How can a small helical protein hold on to a surface that keeps changing character? This site on the YbhB/YbcL family Raf kinase inhibitor-like protein of Staphylococcus aureus runs across strands, helices and loops, mixing greasy side chains with hydroxyls, charges and backbone groups. Covering the greasy parts is generally favorable, but any polar group buried along the way needs a replacement for the water it loses.

The target sequence: MKINTEFKGNNIPYEYAAGADISDLINGNPIKSFPFEITELPKDTKYLAWSLIDYDAIPVCGFAWIHWSVANVSITGDSISIKADLSRTKGDYVQGKNSFTSGLLAEDFSEIENHYVGPTPPDKDHQYELTAVSYTHL

The starting design, a 65-residue minibinder with three helices: MSESERFFREGLKESLKIMFSEDFEAPEDVKEIFRNKIKEKKEEYKGYMETALKRYLELGGKPKF

Backbone model:
């Protein structure tokens, strides 16, 4: 299984992050998800799940920052192209909560807790890890 | 260092609680793969317990990523 992104090194393209268009912001937070492709999926794969997590948040706040989690995306071949803005597109897959839902935060972010939120790191680039899992059953 | 360790452990619990909320309706074996990844990365960073608490307090409980 190979994950193909438009990331340059560890950097998510600006349009899905700090440089997002104003129509793709909620309270200054980017909510348009980036596109990516997965190829060479195992034979008989039926479903895909993935997470986007900032583990470099751990030394800054004590916990990993979950930006996006998705599961049960249907697969009918050995590859899939995930289109831009999947996070706002209705489908039969599920999306989990992101770290903006956390009770450890001093603010309420309930408007953005159930979908992709793009990175806006305060002082330098963080490494964002996209982890994907293929499976055959629900 | 008990305060820093408790803070760090509460952060792991919070990440797992968020990742495995009822909305993330994946099979348990799939969830376990993600759970083990998060646990491994937290263990890798355990040397930052005191730094993490200090930074969190300096940010006033308002981290951004």
């Amino acid at each position: 299984m190979k994950i193909n992104t438009e990331f340059k090194g560890n950097n998510i393209p600006y349009e899905y992050a700090a440089g997002a268009d104003i129509s793709d912001l909620i309270n200054g937070n980017p909510i348009k998800s980036f596109p990516f492709e997965i190829t060479e999926l195992p034979k008989d794969t039926k479903y895909l799940a993935w997470s986007l997590i900032d583990y470099d948040a751990i030394p800054v706040c004590g916990f990993a920052w979950i930006h996006w989690s998705v599961a049960n995306v249907s697969i009918t071949g050995d590859s899939i192209s995930i289109k831009a803005d999947l996070s706002r597109t209705k489908g039969d897959y599920v999306q989990g909560k992101n770290s903006f839902t956390s009770g450890l935060l001093a603010e309420d972010f309930s408007e953005i807790e159930n979908h992709y939120v793009g990175p806006t790191p305060p002082d330098k680039d963080h490494q964002y890890e996209l982890t994907a899992v293929s499976y055959t059953h629900l | 260092m008990s305060e820093s360790e408790r803070f760090f452990r509460e952060g792991l619990k919070e990440s797992l609680k968020i990742m495995f909320s009822e909305d993330f309706e994946a099979p348990e074996d799939v969830k376990e793969i993600f759970r083990n990844k998060i646990k491994e990365k937290k263990e890798e960073y355990k040397g930052y317990m005191e730094t993490a608490l200090k930074r969190y307090l300096e940010l006033g409980g308002k981290p951004k990523f």

All structures and outcomes here were computed, and none was measured in an experiment. Each variant was made from the best design so far, called the parent sequence, and mutations always refer to the binder.

F8L+D23M sent predicted affinity sharply down. Binder F8 had rested against target I58 and G62, which the smaller leucine only grazed. Binder D23 had formed a salt bridge with target K97, whereas the uncharged methionine found no lasting partner. Either the looser packing or the missing charge pair could account for the drop.

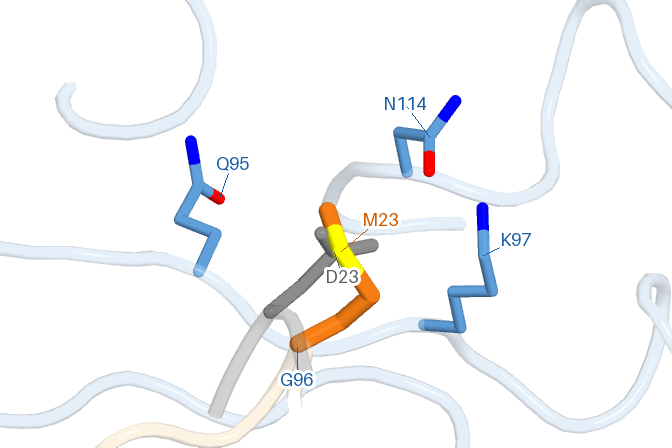
D23M near target Q95, G96, K97 and N114, with the old side chain in gray, the new one in orange and the target's residues in blue. Dashes in these pictures mark polar contacts in a single prediction; the text goes by what most predictions agree on, which may be fewer bonds.

With V30N+Y48F, predicted affinity fell. Binder V30 had lain against target V133 and Y135. Asparagine kept the former, lost the latter and made a hydrogen bond to target S51, perhaps a poor trade on this nonpolar patch. Binder position 48 touched target P59 with either ring, though that does not clear Y48F of a part in the loss.

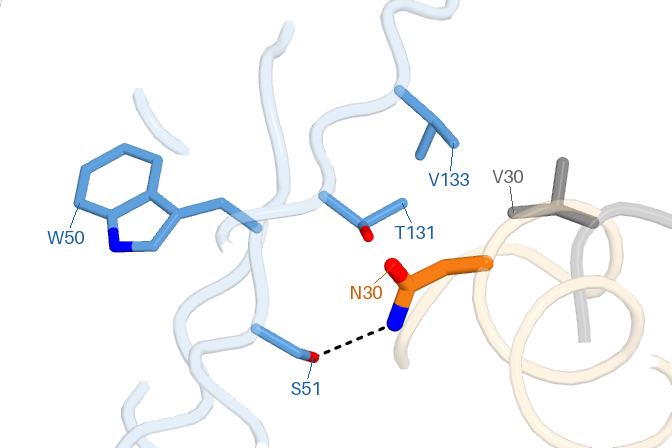
V30N among target W50, S51, T131 and V133, with the old binder laid onto the new pose.

I38P+A52V brought a large fall in predicted affinity. Binder I38 had contacted target I53, and binder A52 target P59, but the variant could not be placed reliably enough to compare contacts. Proline lacks the backbone hydrogen bond donor that a helix needs, so damage to helix 2 is plausible, and the bulkier valine may have added to it.

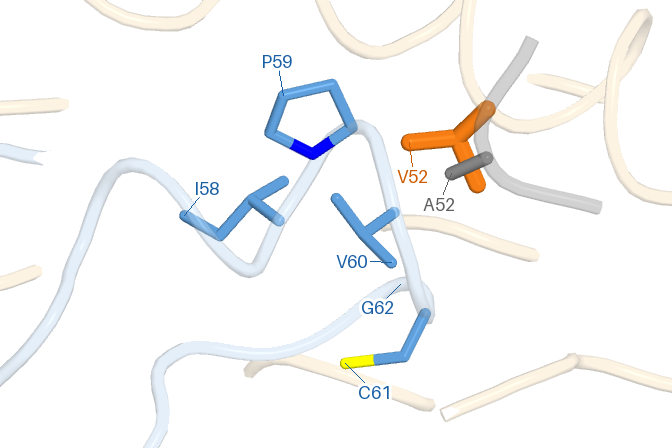
A52V with target I58, P59, V60, C61 and G62.

Predicted affinity rose with K42S+R55Y, which became the parent sequence. In helix 2, binder K42 had touched target I58 and hydrogen-bonded to the backbone of target G62, while serine merely brushed target Y55 and I58. In helix 3, binder R55 had leaned on target V60, while tyrosine skimmed target P59. These thinner contacts do not explain the gain, although new ones appeared elsewhere, including binder M19 with target S51.

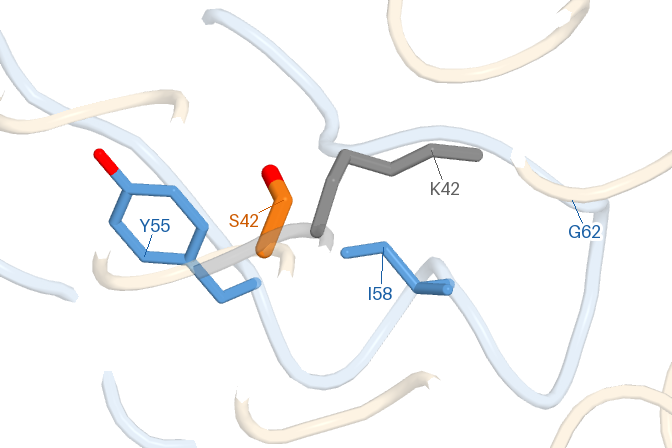
K42S beside target Y55, I58 and G62.

S42T left predicted affinity about level. Threonine, a methyl group larger than serine, turned a glancing touch on target I58 into steady packing. That extra contact apparently counted for little, and the parent sequence kept its serine.

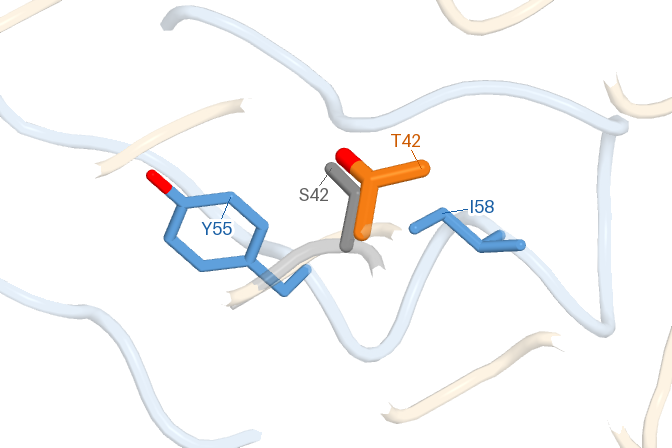
S42T next to target Y55 and I58.

M19L+Y56F lowered predicted affinity. The flexible binder M19, in helix 1, had reached target S51, I66 and S69, but the shorter, branched leucine held only I66. At binder position 56, phenylalanine firmed up a faint contact with target C61 and added target L104. Lost reach at position 19 is a reasonable guess at the cause, though the mutations were not separated.

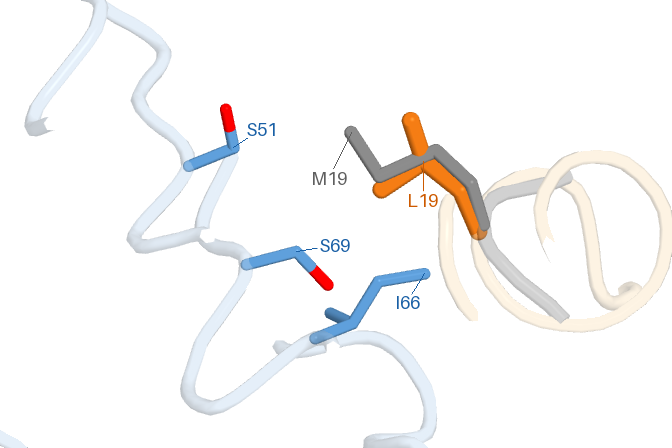
M19L with target S51, I66 and S69.

For Y45Q+A52Q, predicted affinity hardly moved, and neither mutation was kept. Glutamine at binder position 45 preserved the tyrosine's hydrogen bond to target D56 and its packing against target Y55, I58 and P59, suggesting that this job may not require a ring. Glutamine at binder position 52 gave up target P59 for a light touch on V60.

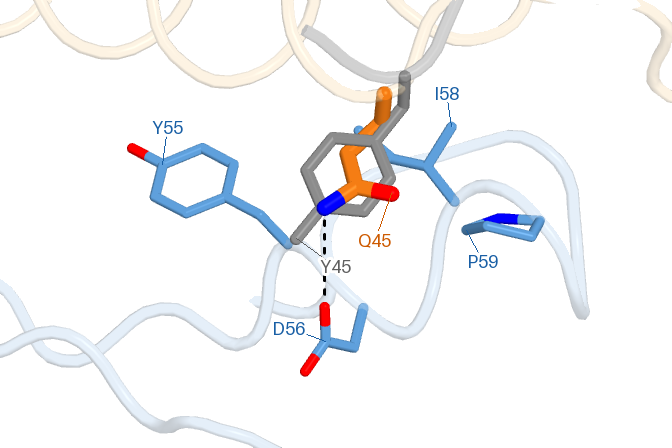
Y45Q among target Y55, D56, I58 and P59.

M19F+K41R made no real difference to predicted affinity, so the parent sequence stood. Unlike leucine, phenylalanine retained the methionine's partners, and it also reached target I53. Arginine reproduced the lysine's packing against target Y55 and its salt bridge with target E129. Both replacements seemed able to do the work of the originals.

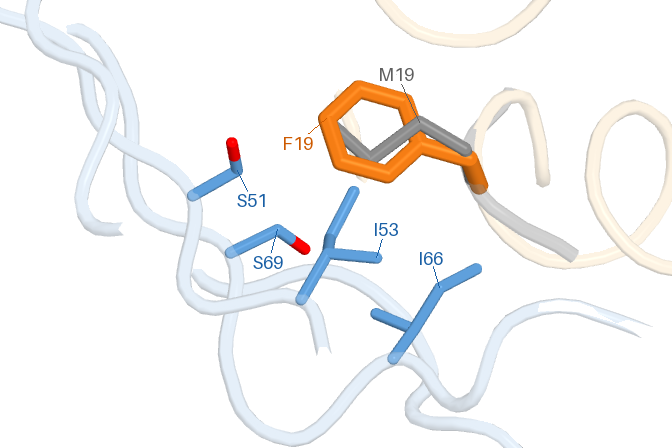
M19F beside target S51, I53, I66 and S69.

Predicted affinity fell steeply with S21M+F34N, and the binder shifted on the target. The ring of binder F34 had spanned the target's strand residues A49, W50, S51, T131 and V133, where asparagine offered only a hydrogen bond to S51. Binder position 21 switched from target K97 to I66. Losing the ring's broad coverage probably mattered, but the loop mutation may also have contributed.

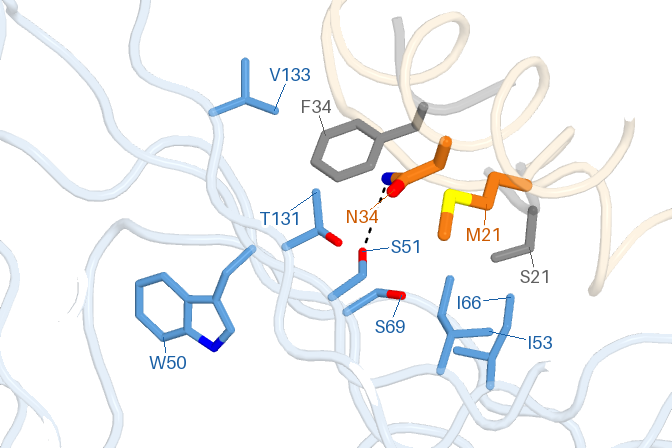
S21M+F34N with target W50, S51, I53, I66, S69, T131 and V133.

K41R+P63F raised predicted affinity, and both mutations joined the parent sequence. Arginine again maintained the salt bridge with target E129. In the binder's tail, P63 had touched target C61 and L105. Phenylalanine lay against target C61 and F63, and its backbone hydrogen-bonded to those of target L104 and A106. Replacing proline frees a backbone NH and here added an aromatic face, an appealing explanation, though P63F was never tried alone.

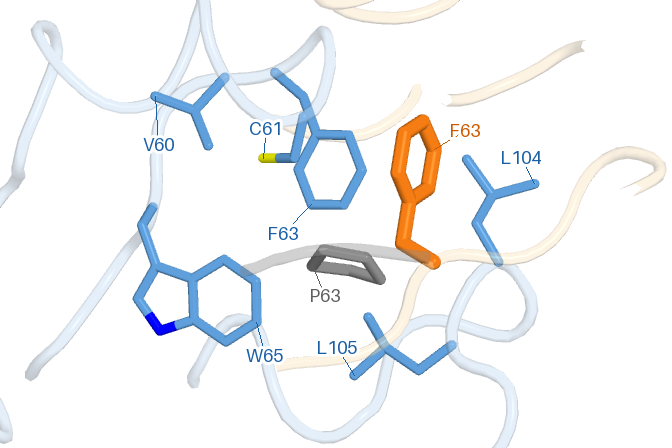
P63F among target V60, C61, F63, W65, L104 and L105.

With I18K+A52Y came a large drop in predicted affinity. Binder I18 had nestled among target I66, K97, N98, S99, T101 and S102, and lysine kept only T101. A positive charge would probably be costly to bury there, especially near target K97. Tyrosine at binder position 52 extended the packing to target G62 but lost a backbone hydrogen bond to target P59.

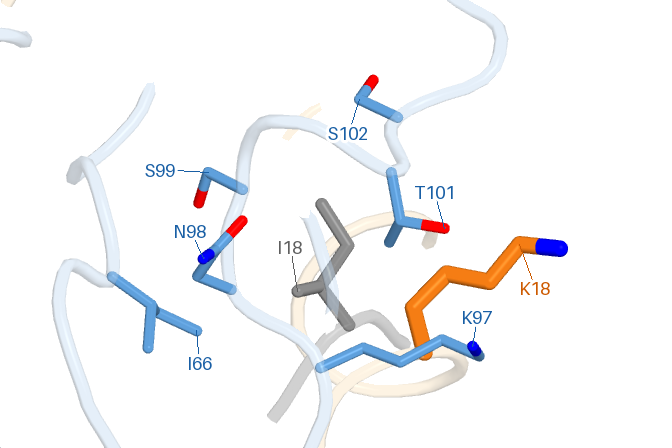
I18K with target I66, K97, N98, S99, T101 and S102.

I38F+A52E cut predicted affinity heavily. Phenylalanine reached beyond target I53 to Y55, A64 and I66, while glutamate retained only the packing against target P59. Meanwhile, binder E14 and S15 lost their hydrogen bonds to target S102 and A64. The larger ring may have nudged helix 1 out of place, or the new charge may have suited its nonpolar surroundings poorly.

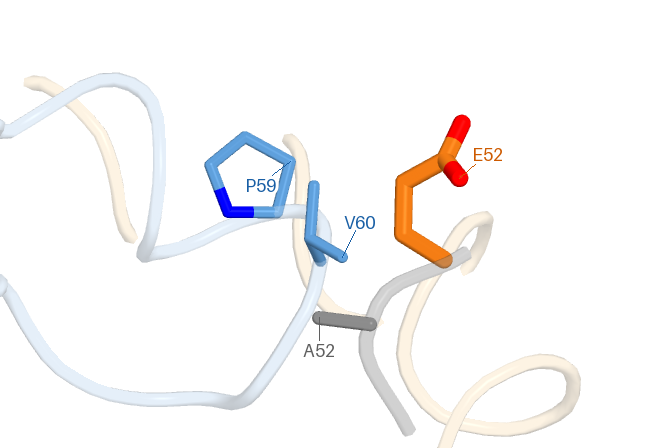
A52E near target P59 and V60, with the old binder superimposed on the new pose.

After I33E+F34S, predicted affinity lay far below that of the parent sequence. Glutamate still touched target V133, as binder I33 had. Serine, however, gave up the wide footprint of binder F34 and scarcely reached target V133. This again suggested a need for a large nonpolar side chain at position 34, although the added charge next door could share the blame.

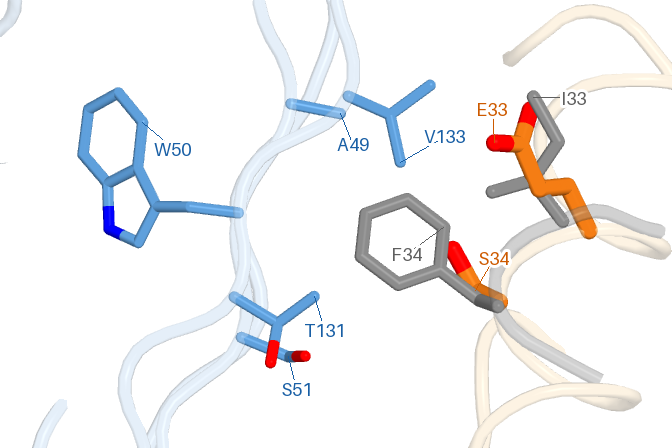
I33E+F34S beside target A49, W50, S51, T131 and V133.

M49A lifted predicted affinity and was carried forward. Binder M49, in helix 3, had contacted target I58 and G62, whereas alanine had no persistent contact with the target. The contacts therefore do not explain the rise. Alanine's strong preference for helices, or relief of crowding, might.

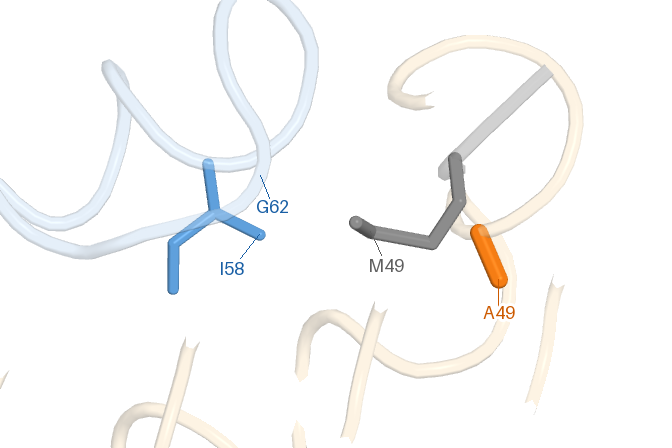
M49A near target I58 and G62.

I38F+F65M produced a steep fall in predicted affinity. Binder F65 had sat among target A57, V60, C61, W65 and H126, with its backbone hydrogen-bonded to target H67. Methionine kept target W65 but otherwise moved to target F100 and F109. Phenylalanine at binder position 38 again touched more of the target than isoleucine had, and since it also appeared in an earlier large loss, the tail cannot take all the blame.

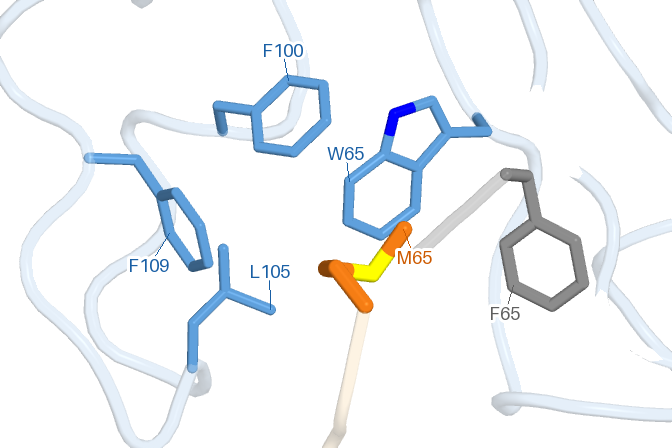
F65M with target W65, F100, L105 and F109, with the old binder overlaid on the new pose.

I18W drove predicted affinity far down. Like lysine, tryptophan retained only target T101 of the isoleucine's partners, and nearby binder D23 lost its salt bridge to target K97 and its hydrogen bond to target N114. This lone mutation showed that position 18 mattered in its own right. The ring was presumably too large for the space that isoleucine filled.

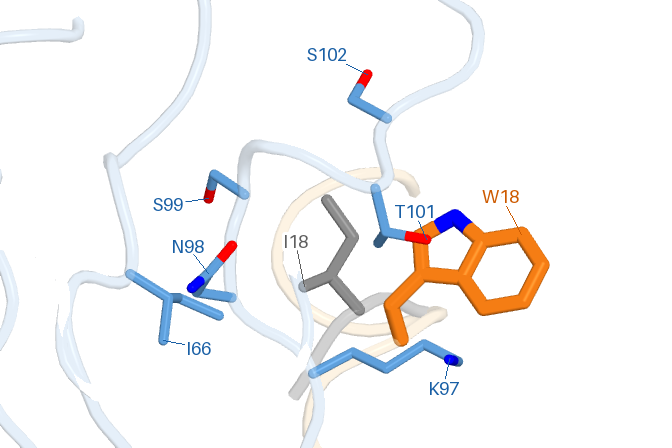
I18W among target I66, K97, N98, S99, T101 and S102.

The best design overall carried K41R+K42S+M49A+R55Y+P63F, with a confidently modelled interface and predicted affinity far above that of the start.

Its sequence: MSESERFFREGLKESLKIMFSEDFEAPEDVKEIFRNKIKERSEEYKGYAETALKYYLELGGKFKF

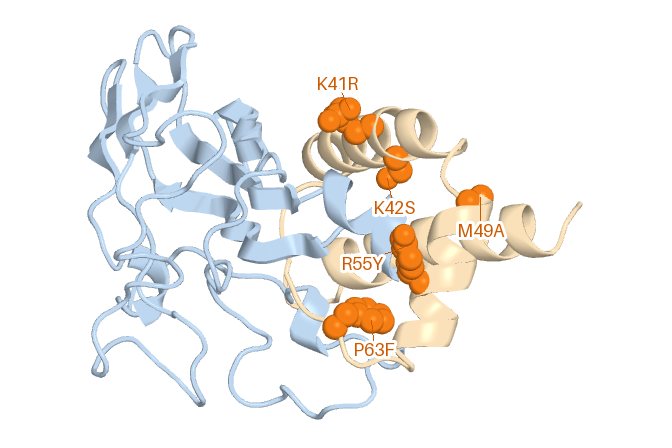
The final complex, with the target in pale blue, the binder in pale orange and side chains that differ from the start as orange spheres.

For this target, the predictions favor well-fitted nonpolar side chains: isoleucine at binder position 18 and, judging from paired mutations, phenylalanine at 34, methionine or phenylalanine at 19, valine at 30 and isoleucine at 38. The favored tail places binder F63 and F65 around target C61 and W65. Polar support comes from binder D23 facing target K97, a positive residue at 41 facing target E129, and a hydrogen-bonding side chain at 45 facing target D56. Small residues suit binder positions 49 and 42, the latter alongside tyrosine at binder position 55.

The predictions argue against great bulk at binder position 18 and, less directly, against charge there, small polar residues at 34, and proline or phenylalanine at 38. They favor a side chain that fits its place and preserves its neighbors' contacts over one that simply touches more of the target.